# Designing a minibinder for the B5 domain of phenylalanine–tRNA ligase

Our target is the B5 domain from the beta subunit of *Thiobacillus denitrificans* phenylalanine–tRNA ligase, the enzyme that attaches phenylalanine to its tRNA.

Here is the target sequence: PRREPIELRLSRLRRVAGVELGADQVIRDLAALGCVVEQADERLVVTPPSFRFDLAIEEDLIEEAVRLFGYDRIPA

We start from this 91-residue minibinder: SREEAAERVIEEALRDPELRRIVDEWIRLYVELYRGVSSFAEVIAIKRRARRRAMELLEELKRRRGLRDPDFLRFVLLRALRRFMREVDEQ

Folding the sequences together gives this model.
């Protein structure tokens, strides 16, 4: 199964989340979900597992990154 | 191929006025998400509304075309979304 990669801009992730999320932590978390993750400068090129149809766009990856970081740690 | 089959379903959906209306609202929500929001709460709220429209579209496709494979139907939606977002990006 081959999925098109999704680009995740680290600057947008930080802006939307309202907190600093370290690139290494985000990479580890997405890899733990089964994603293949490569870093290119300030963006991650993320290939989700074929069964994760719910991971289609950058905002889906932002949601997963925030979920794994902890919703209670995000500014209201 | 699976890609060609998905494209045919998308094209046929765009020709049906009822399905086109659902698709238009679904894409409008994703355009809003892509261009307009920078808070996590807004991202989540808009994604919830978009998922409701996606589910409505899936149910109509199942009813009208007899398509019963949920993975194929989700693949169709994924391809449609990526196609439309690419077009928005180019505008």
């Amino acid at each position: 199964p081959r999925r098109e990669p999704i680009e995740l801009r680290l600057s947008r992730l930080r802006r939307v989340a309202g907190v600093e999320l370290g690139a290494d932590q985000v990479i580890r978390d997405l890899a733990a979900l089964g994603c293949v993750v490569e870093q290119a400068d300030e963006r991650l090129v993320v290939t989700p597992p074929s069964f994760r149809f719910d991971l289609a766009i950058e905002e889906d990856l932002i949601e997963e990154a925030v979920r794994l970081f902890g919703y209670d740690r995000i500014p209201a | 191929s699976r890609e060609e089959a998905a494209e045919r379903v998308i094209e046929e959906a765009l020709r049906d006025p009822e399905l086109r209306r659902i698709v238009d609202e679904w894409i409008r929500l994703y355009v809003e998400l892509y261009r307009g929001v920078s808070s996590f709460a807004e991202v989540i709220a808009i994604k919830r509304r978009a998922r409701r429209r996606a589910m409505e579209l899936l149910e109509e496709l199942k009813r009208r075309r007899g398509l019963r494979d949920p993975d194929f139907l989700r693949f169709v939606l994924l391809r449609a979304l990526r196609r439309f977002m690419r077009e928005v990006d180019e505008q």

The target site combines an acidic helix carrying E59, D60 and E63, a hydrophobic patch around V16, V66 and Y71, and loops presenting R3, E4, F53, A56 and I57. The binder meets it with helices 2, 3 and 4.

Every structure and every rise or fall in binding described here comes from computation, with no measurement to confirm it. Each mutant is compared with the parent, meaning the best design so far, and substitutions always refer to the binder.

## The target loops and the acidic helix

We begin with R51I/L78F, which is predicted to be deleterious. In the parent, binder R51 has no lasting contact, while L78 rests against target R3 and A56. The mutant cannot be placed reliably on the target, so we cannot tell which substitution is responsible.

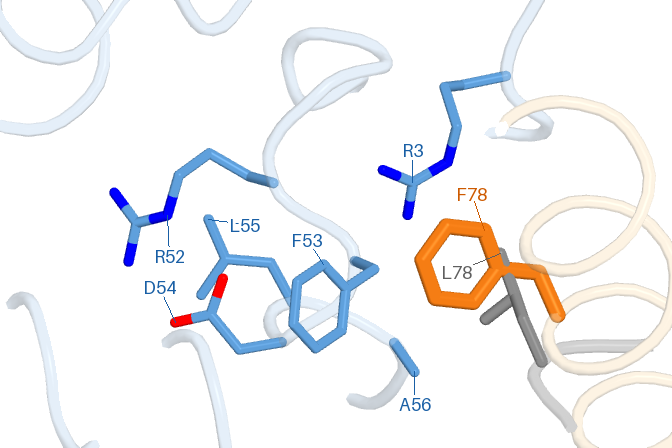
L78F near target R3, F53 and A56, with the old side chain gray, the new one orange and target residues blue. Dashes in these pictures mark polar contacts in a single prediction; the description keeps to bonds found in a majority of the models.

With Y34D/R74V/R82K, computed binding goes down. Binder Y34 only grazes target R9, R12 and E59, R74 lies against target F53, and R82 forms a salt bridge to target E4 and hydrogen bonds to the P5 and A56 backbone. The mutant's placement is uncertain, though an aspartate near target E59 could be repelled.

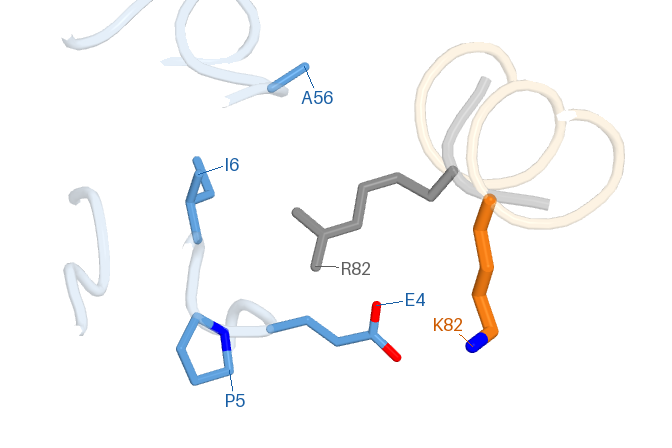
R82K overlaid on the parent's pose, near target E4, P5 and A56.

L33E is disfavored by the calculation. The parent's leucine packs against target E59 and makes a backbone hydrogen bond to target R12. No dependable arrangement emerges for the mutant, plausibly because a nonpolar contact gives way to a negative charge beside another.

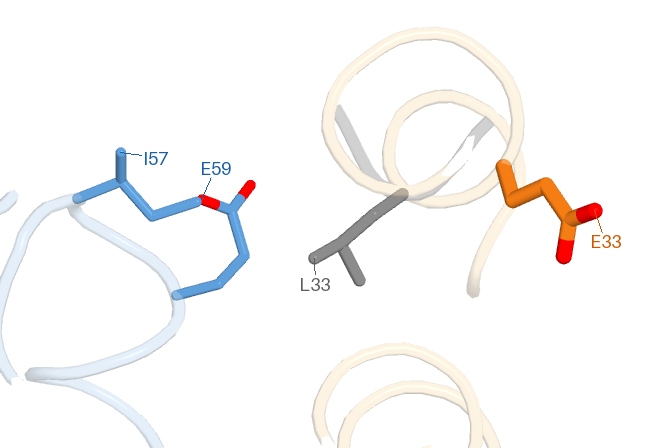
L33E beside target I57 and E59.

F40V/D71E/L78E is inferior by the score, and its binding mode is unresolved. Binder F40 touches target V16, E63, V66 and Y71, a spread that valine probably cannot cover. But the mutant also alters D71, against target F53, and puts a charge in place of L78, so the causes are entangled.

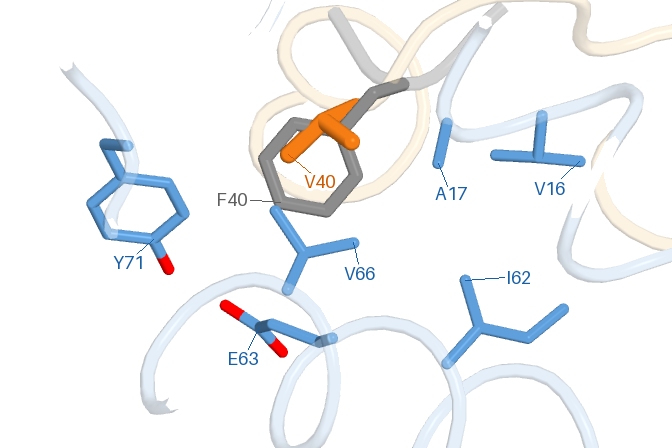
F40V among target V16, E63, V66 and Y71.

Next, L33K/R82A is predicted to destabilize the complex. Lysine might seem a natural partner for target E59, but it replaces leucine's packing, and alanine at 82 cannot bridge to target E4. With no trustworthy model of the complex, either loss could matter.

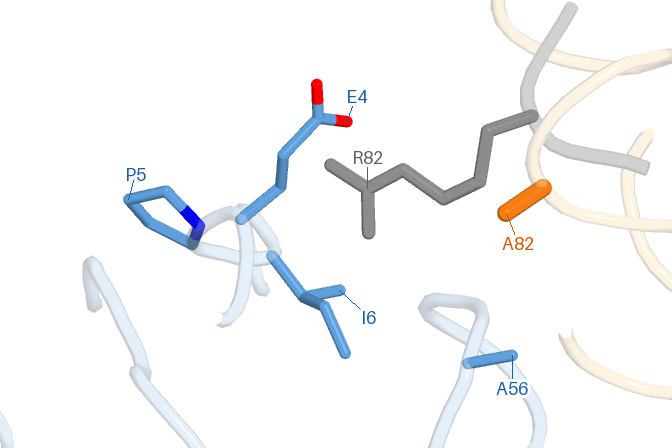
R82A near target E4, P5 and A56.

For R74G, computed binding falls. Glycine removes the side chain that lay against target F53, and it also tends to weaken helices. Either effect could explain why this mutant finds no clear position.

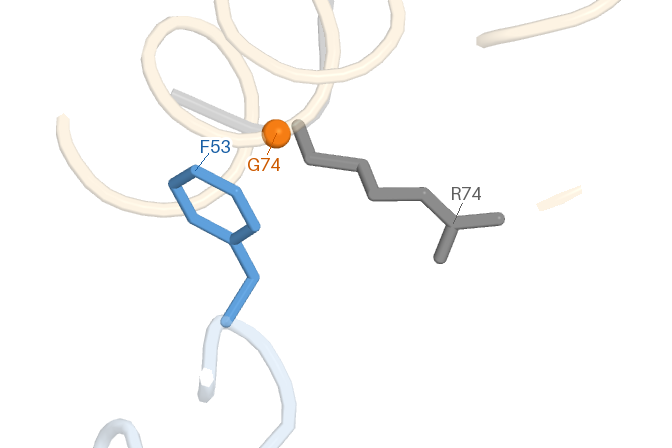
R74G overlaid on the parent's pose, beside target F53.

## The hydrophobic patch and its neighbors

V23I/V37A/F40P is predicted to be deleterious, with no settled docking. Binder V23 makes no regular contact, and V37 just brushes target R12. Proline is the natural suspect: it removes the F40 ring and cannot donate a backbone hydrogen bond, at a position whose backbone bonds to target V16.

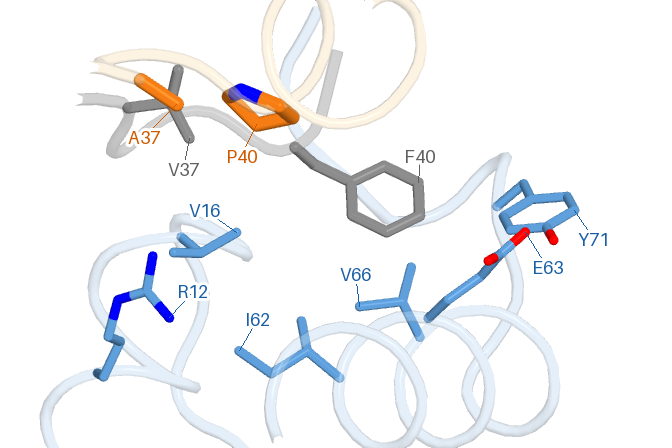
F40P and V37A overlaid on the parent's pose, near target R12, V16, V66 and Y71.

The calculation disfavors Y34F/R74V/L81A. Binder position 34 loses only a hydroxyl, but the side chains that meet target F53 and I57, at 74 and 81, both shrink. Reduced packing is a reasonable guess, although the mutant's own contacts are unclear.

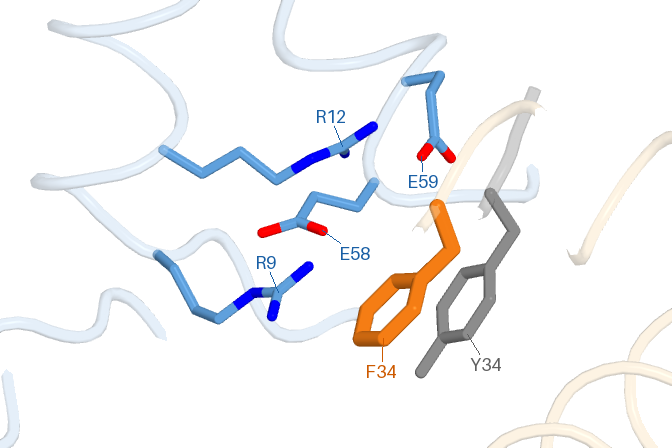
Y34F near target R9, R12, E58 and E59.

Y34R/V43I/R82K is predicted to be strongly beneficial. Binder I43 keeps valine's contact with target E59 and also reaches V16, suggesting that the extra carbon fills space. R34 only skims target E59, while K82 keeps the hydrogen bond to the A56 backbone but gives up the links to E4 and P5.

Elsewhere, binder V37 gains a backbone hydrogen bond to target R12, F40 loses its bond to V16, and L81 leaves I57. Notice that R82K also appeared in a disfavored mutant; we can credit only the combination. All three substitutions pass into the new parent.

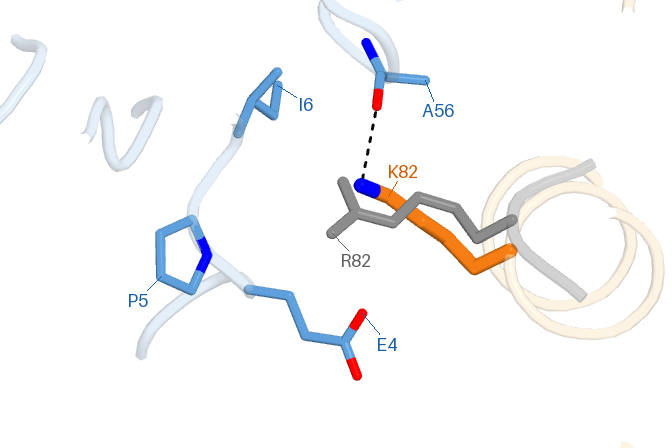
R82K beside target E4, P5 and A56.

Y30R/I44T is far inferior by the score. In the parent, binder Y30 packs against target I57, and I44 against target E63. Both replacements are more polar and may cover these surfaces poorly, but the mutant yields no reliable complex to inspect.

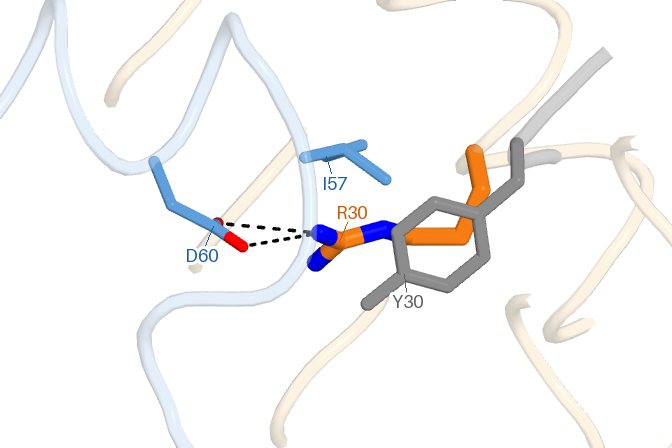
Y30R near target I57 and D60.

With S38E/F40R/D71L, computed binding drops sharply and the placement becomes uncertain. Binder S38 and D71 make only glancing contacts, whereas F40 now nestles among target V16, I62, E63, V66 and Y71. Forcing a charge into that largely nonpolar patch is the likeliest cost.

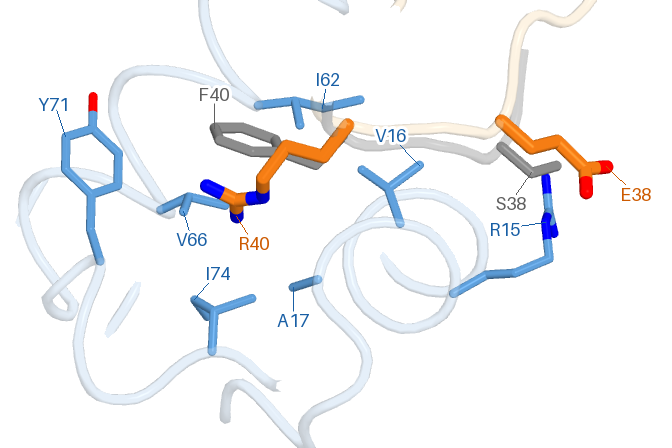
F40R and S38E overlaid on the parent's pose, near target R15, V16, V66 and Y71.

## The F53 loop and the charged surface

L78Y is favored by the calculation. Tyrosine touches the same target residues as the parent's leucine, R3, F53 and A56, and perhaps its broad ring and polar tip suit this mixed surface. The earlier phenylalanine came with R51I in another parent, so we cannot single out the hydroxyl.

Binder R34 now packs against target E59, though close to the like charges of R9 and R12. Meanwhile, binder V37, K47 and R74 lose their respective hydrogen bond to R12, packing on E59 and contact with F53. We carry Y78 forward.

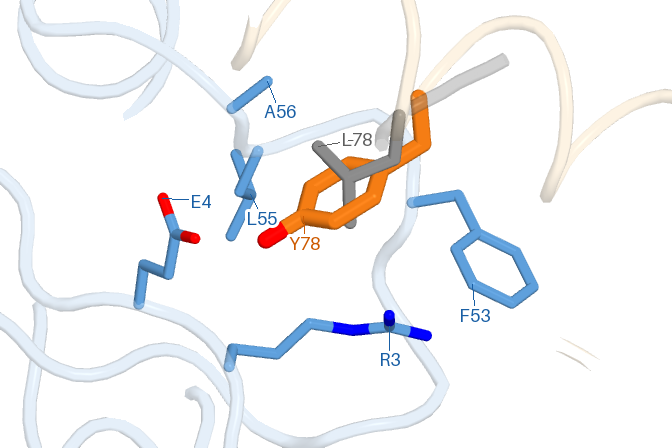
L78Y against target R3, F53 and A56.

R34Q/I43K is predicted to destabilize the complex severely. Glutamine would ease repulsion from target R9 and R12, but forfeits the salt bridge R34 now makes with E59. Lysine brings a charge to where I43 meets target V16, E59 and I62. Both are plausible costs in a mutant with no clear binding mode.

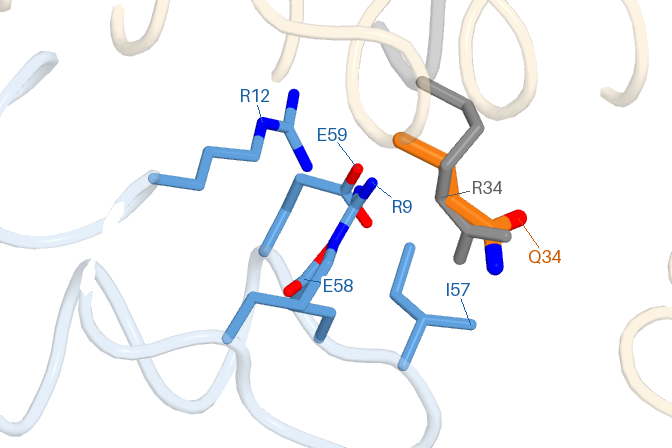
R34Q overlaid on the parent's pose, near target R9, R12, E58 and E59.

Y30M/K47N is strongly disfavored by the calculation. Here the binder docks differently. Its Y30 contact with target I57 and its K47 salt bridges to target D60 and E63 disappear. Instead, M30 touches target R52, while N47 packs against target L33 and F51 and hydrogen bonds to R52 and the L33 backbone. Those lost interactions may have held the original orientation.

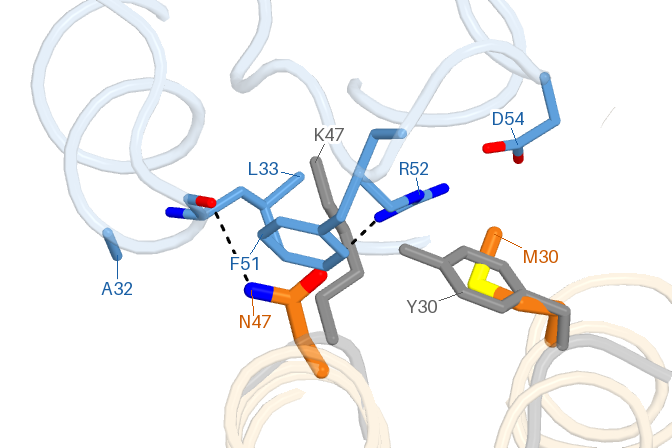
K47N and Y30M near target L33, F51 and R52, with the old binder overlaid on the new pose.

Computed binding goes down steeply for L33D/R34D/F40V. Two aspartates replace residues that contact target E59, and valine replaces the ring on the hydrophobic patch. The complex cannot be modelled with confidence, but repulsion and lost packing could both contribute.

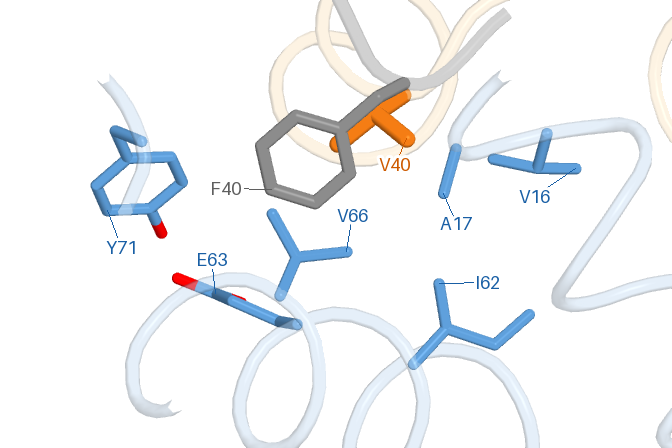
F40V near target V16, I62, V66 and Y71.

## The contacts around target A56 and V16

L81V/E90A is superior by the score. Binder position 81 shifts its packing from target I57 to A56, and position 90 has no persistent contact before or after. Binder K47 and R74 regain their packing against target E59 and F53, while R34 loses its packing against E59. The smaller valine may let the helix settle differently, though its effect is not isolated. This mutant becomes the parent.

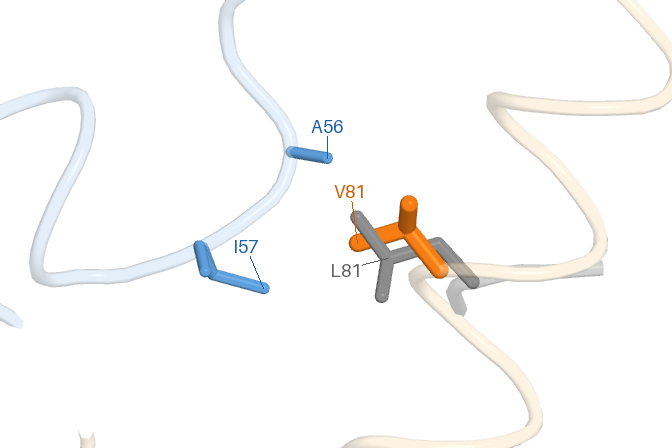
L81V beside target A56 and I57.

R2E/S39T is predicted to be beneficial. Binder position 2 stays out of regular contact, and threonine at 39 only brushes target V16, as serine did. The contacts do not explain the gain. Both substitutions are kept.

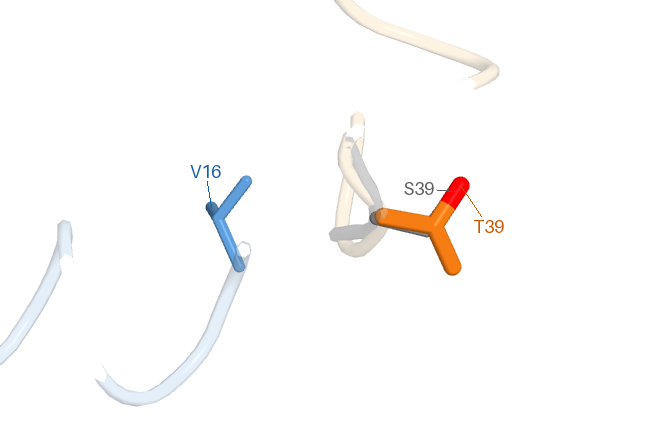
S39T beside target V16.

L33F/S38A/F40Q is predicted to be highly deleterious, and its docking is unresolved. It enlarges the binder side chain against target E59, trims a marginal contact at 38, and swaps the F40 ring for a polar amide. Poorer coverage of the hydrophobic patch would fit the other mutants at 40.

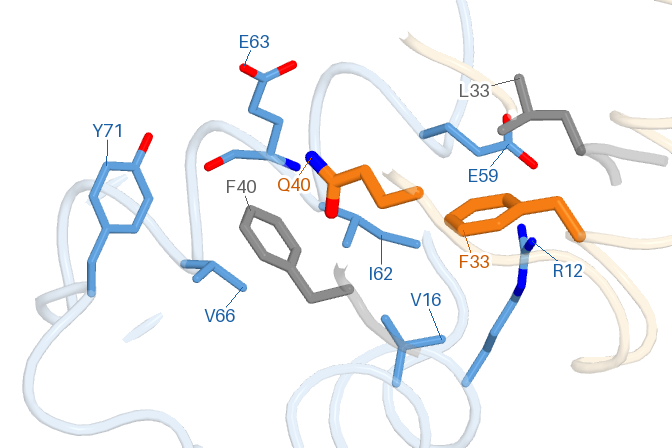
F40Q and L33F overlaid on the parent's pose, near target R12, V16, E59 and Y71.

## What this target wants

The best design combines R2E/Y34R/S39T/V43I/L78Y/L81V/R82K/E90A. It is far superior to the start by the score, and its interface is predicted with confidence.

Its sequence is: SEEEAAERVIEEALRDPELRRIVDEWIRLYVELRRGVSTFAEIIAIKRRARRRAMELLEELKRRRGLRDPDFLRFVLYRAVKRFMREVDAQ

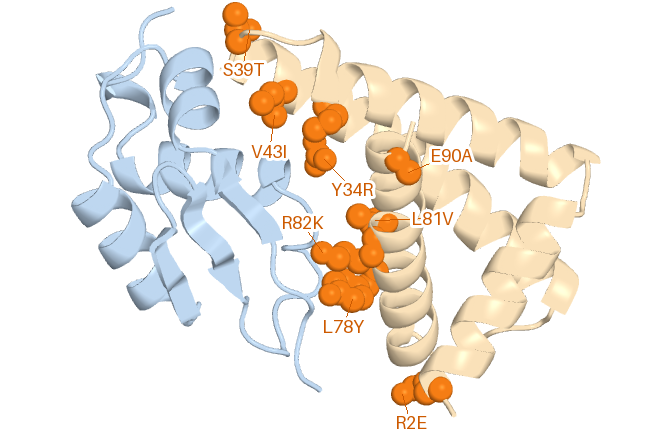
The final complex, with the target pale blue, the binder pale orange and side chains that differ from the start as orange spheres.

The predictions favor a nonpolar center. Binder F40 covers target V16, I62, V66 and Y71, with its backbone bond to V16 restored, while I43, I44 and L33 pack alongside. Every mutant replacing F40 is disfavored, although each carries other substitutions too.

Around that center, they favor positive side chains facing the target's acids: binder R34 for E58 and E59, K47 for D60 and E63, and R79 and R86 for E4, though these last two are never varied. Along the target loops, they favor tyrosine at binder position 78 and a long side chain such as R74 against F53, with V81 and K82 meeting A56 and M85 covering I57.

The clearest things to avoid, by these calculations, are glutamate at binder position 33 and glycine at 74, each tested alone. Combined substitutions also caution against small or polar residues at 40, polar residues at 43 and 44, acids at 34, and replacing Y30 and K47 together.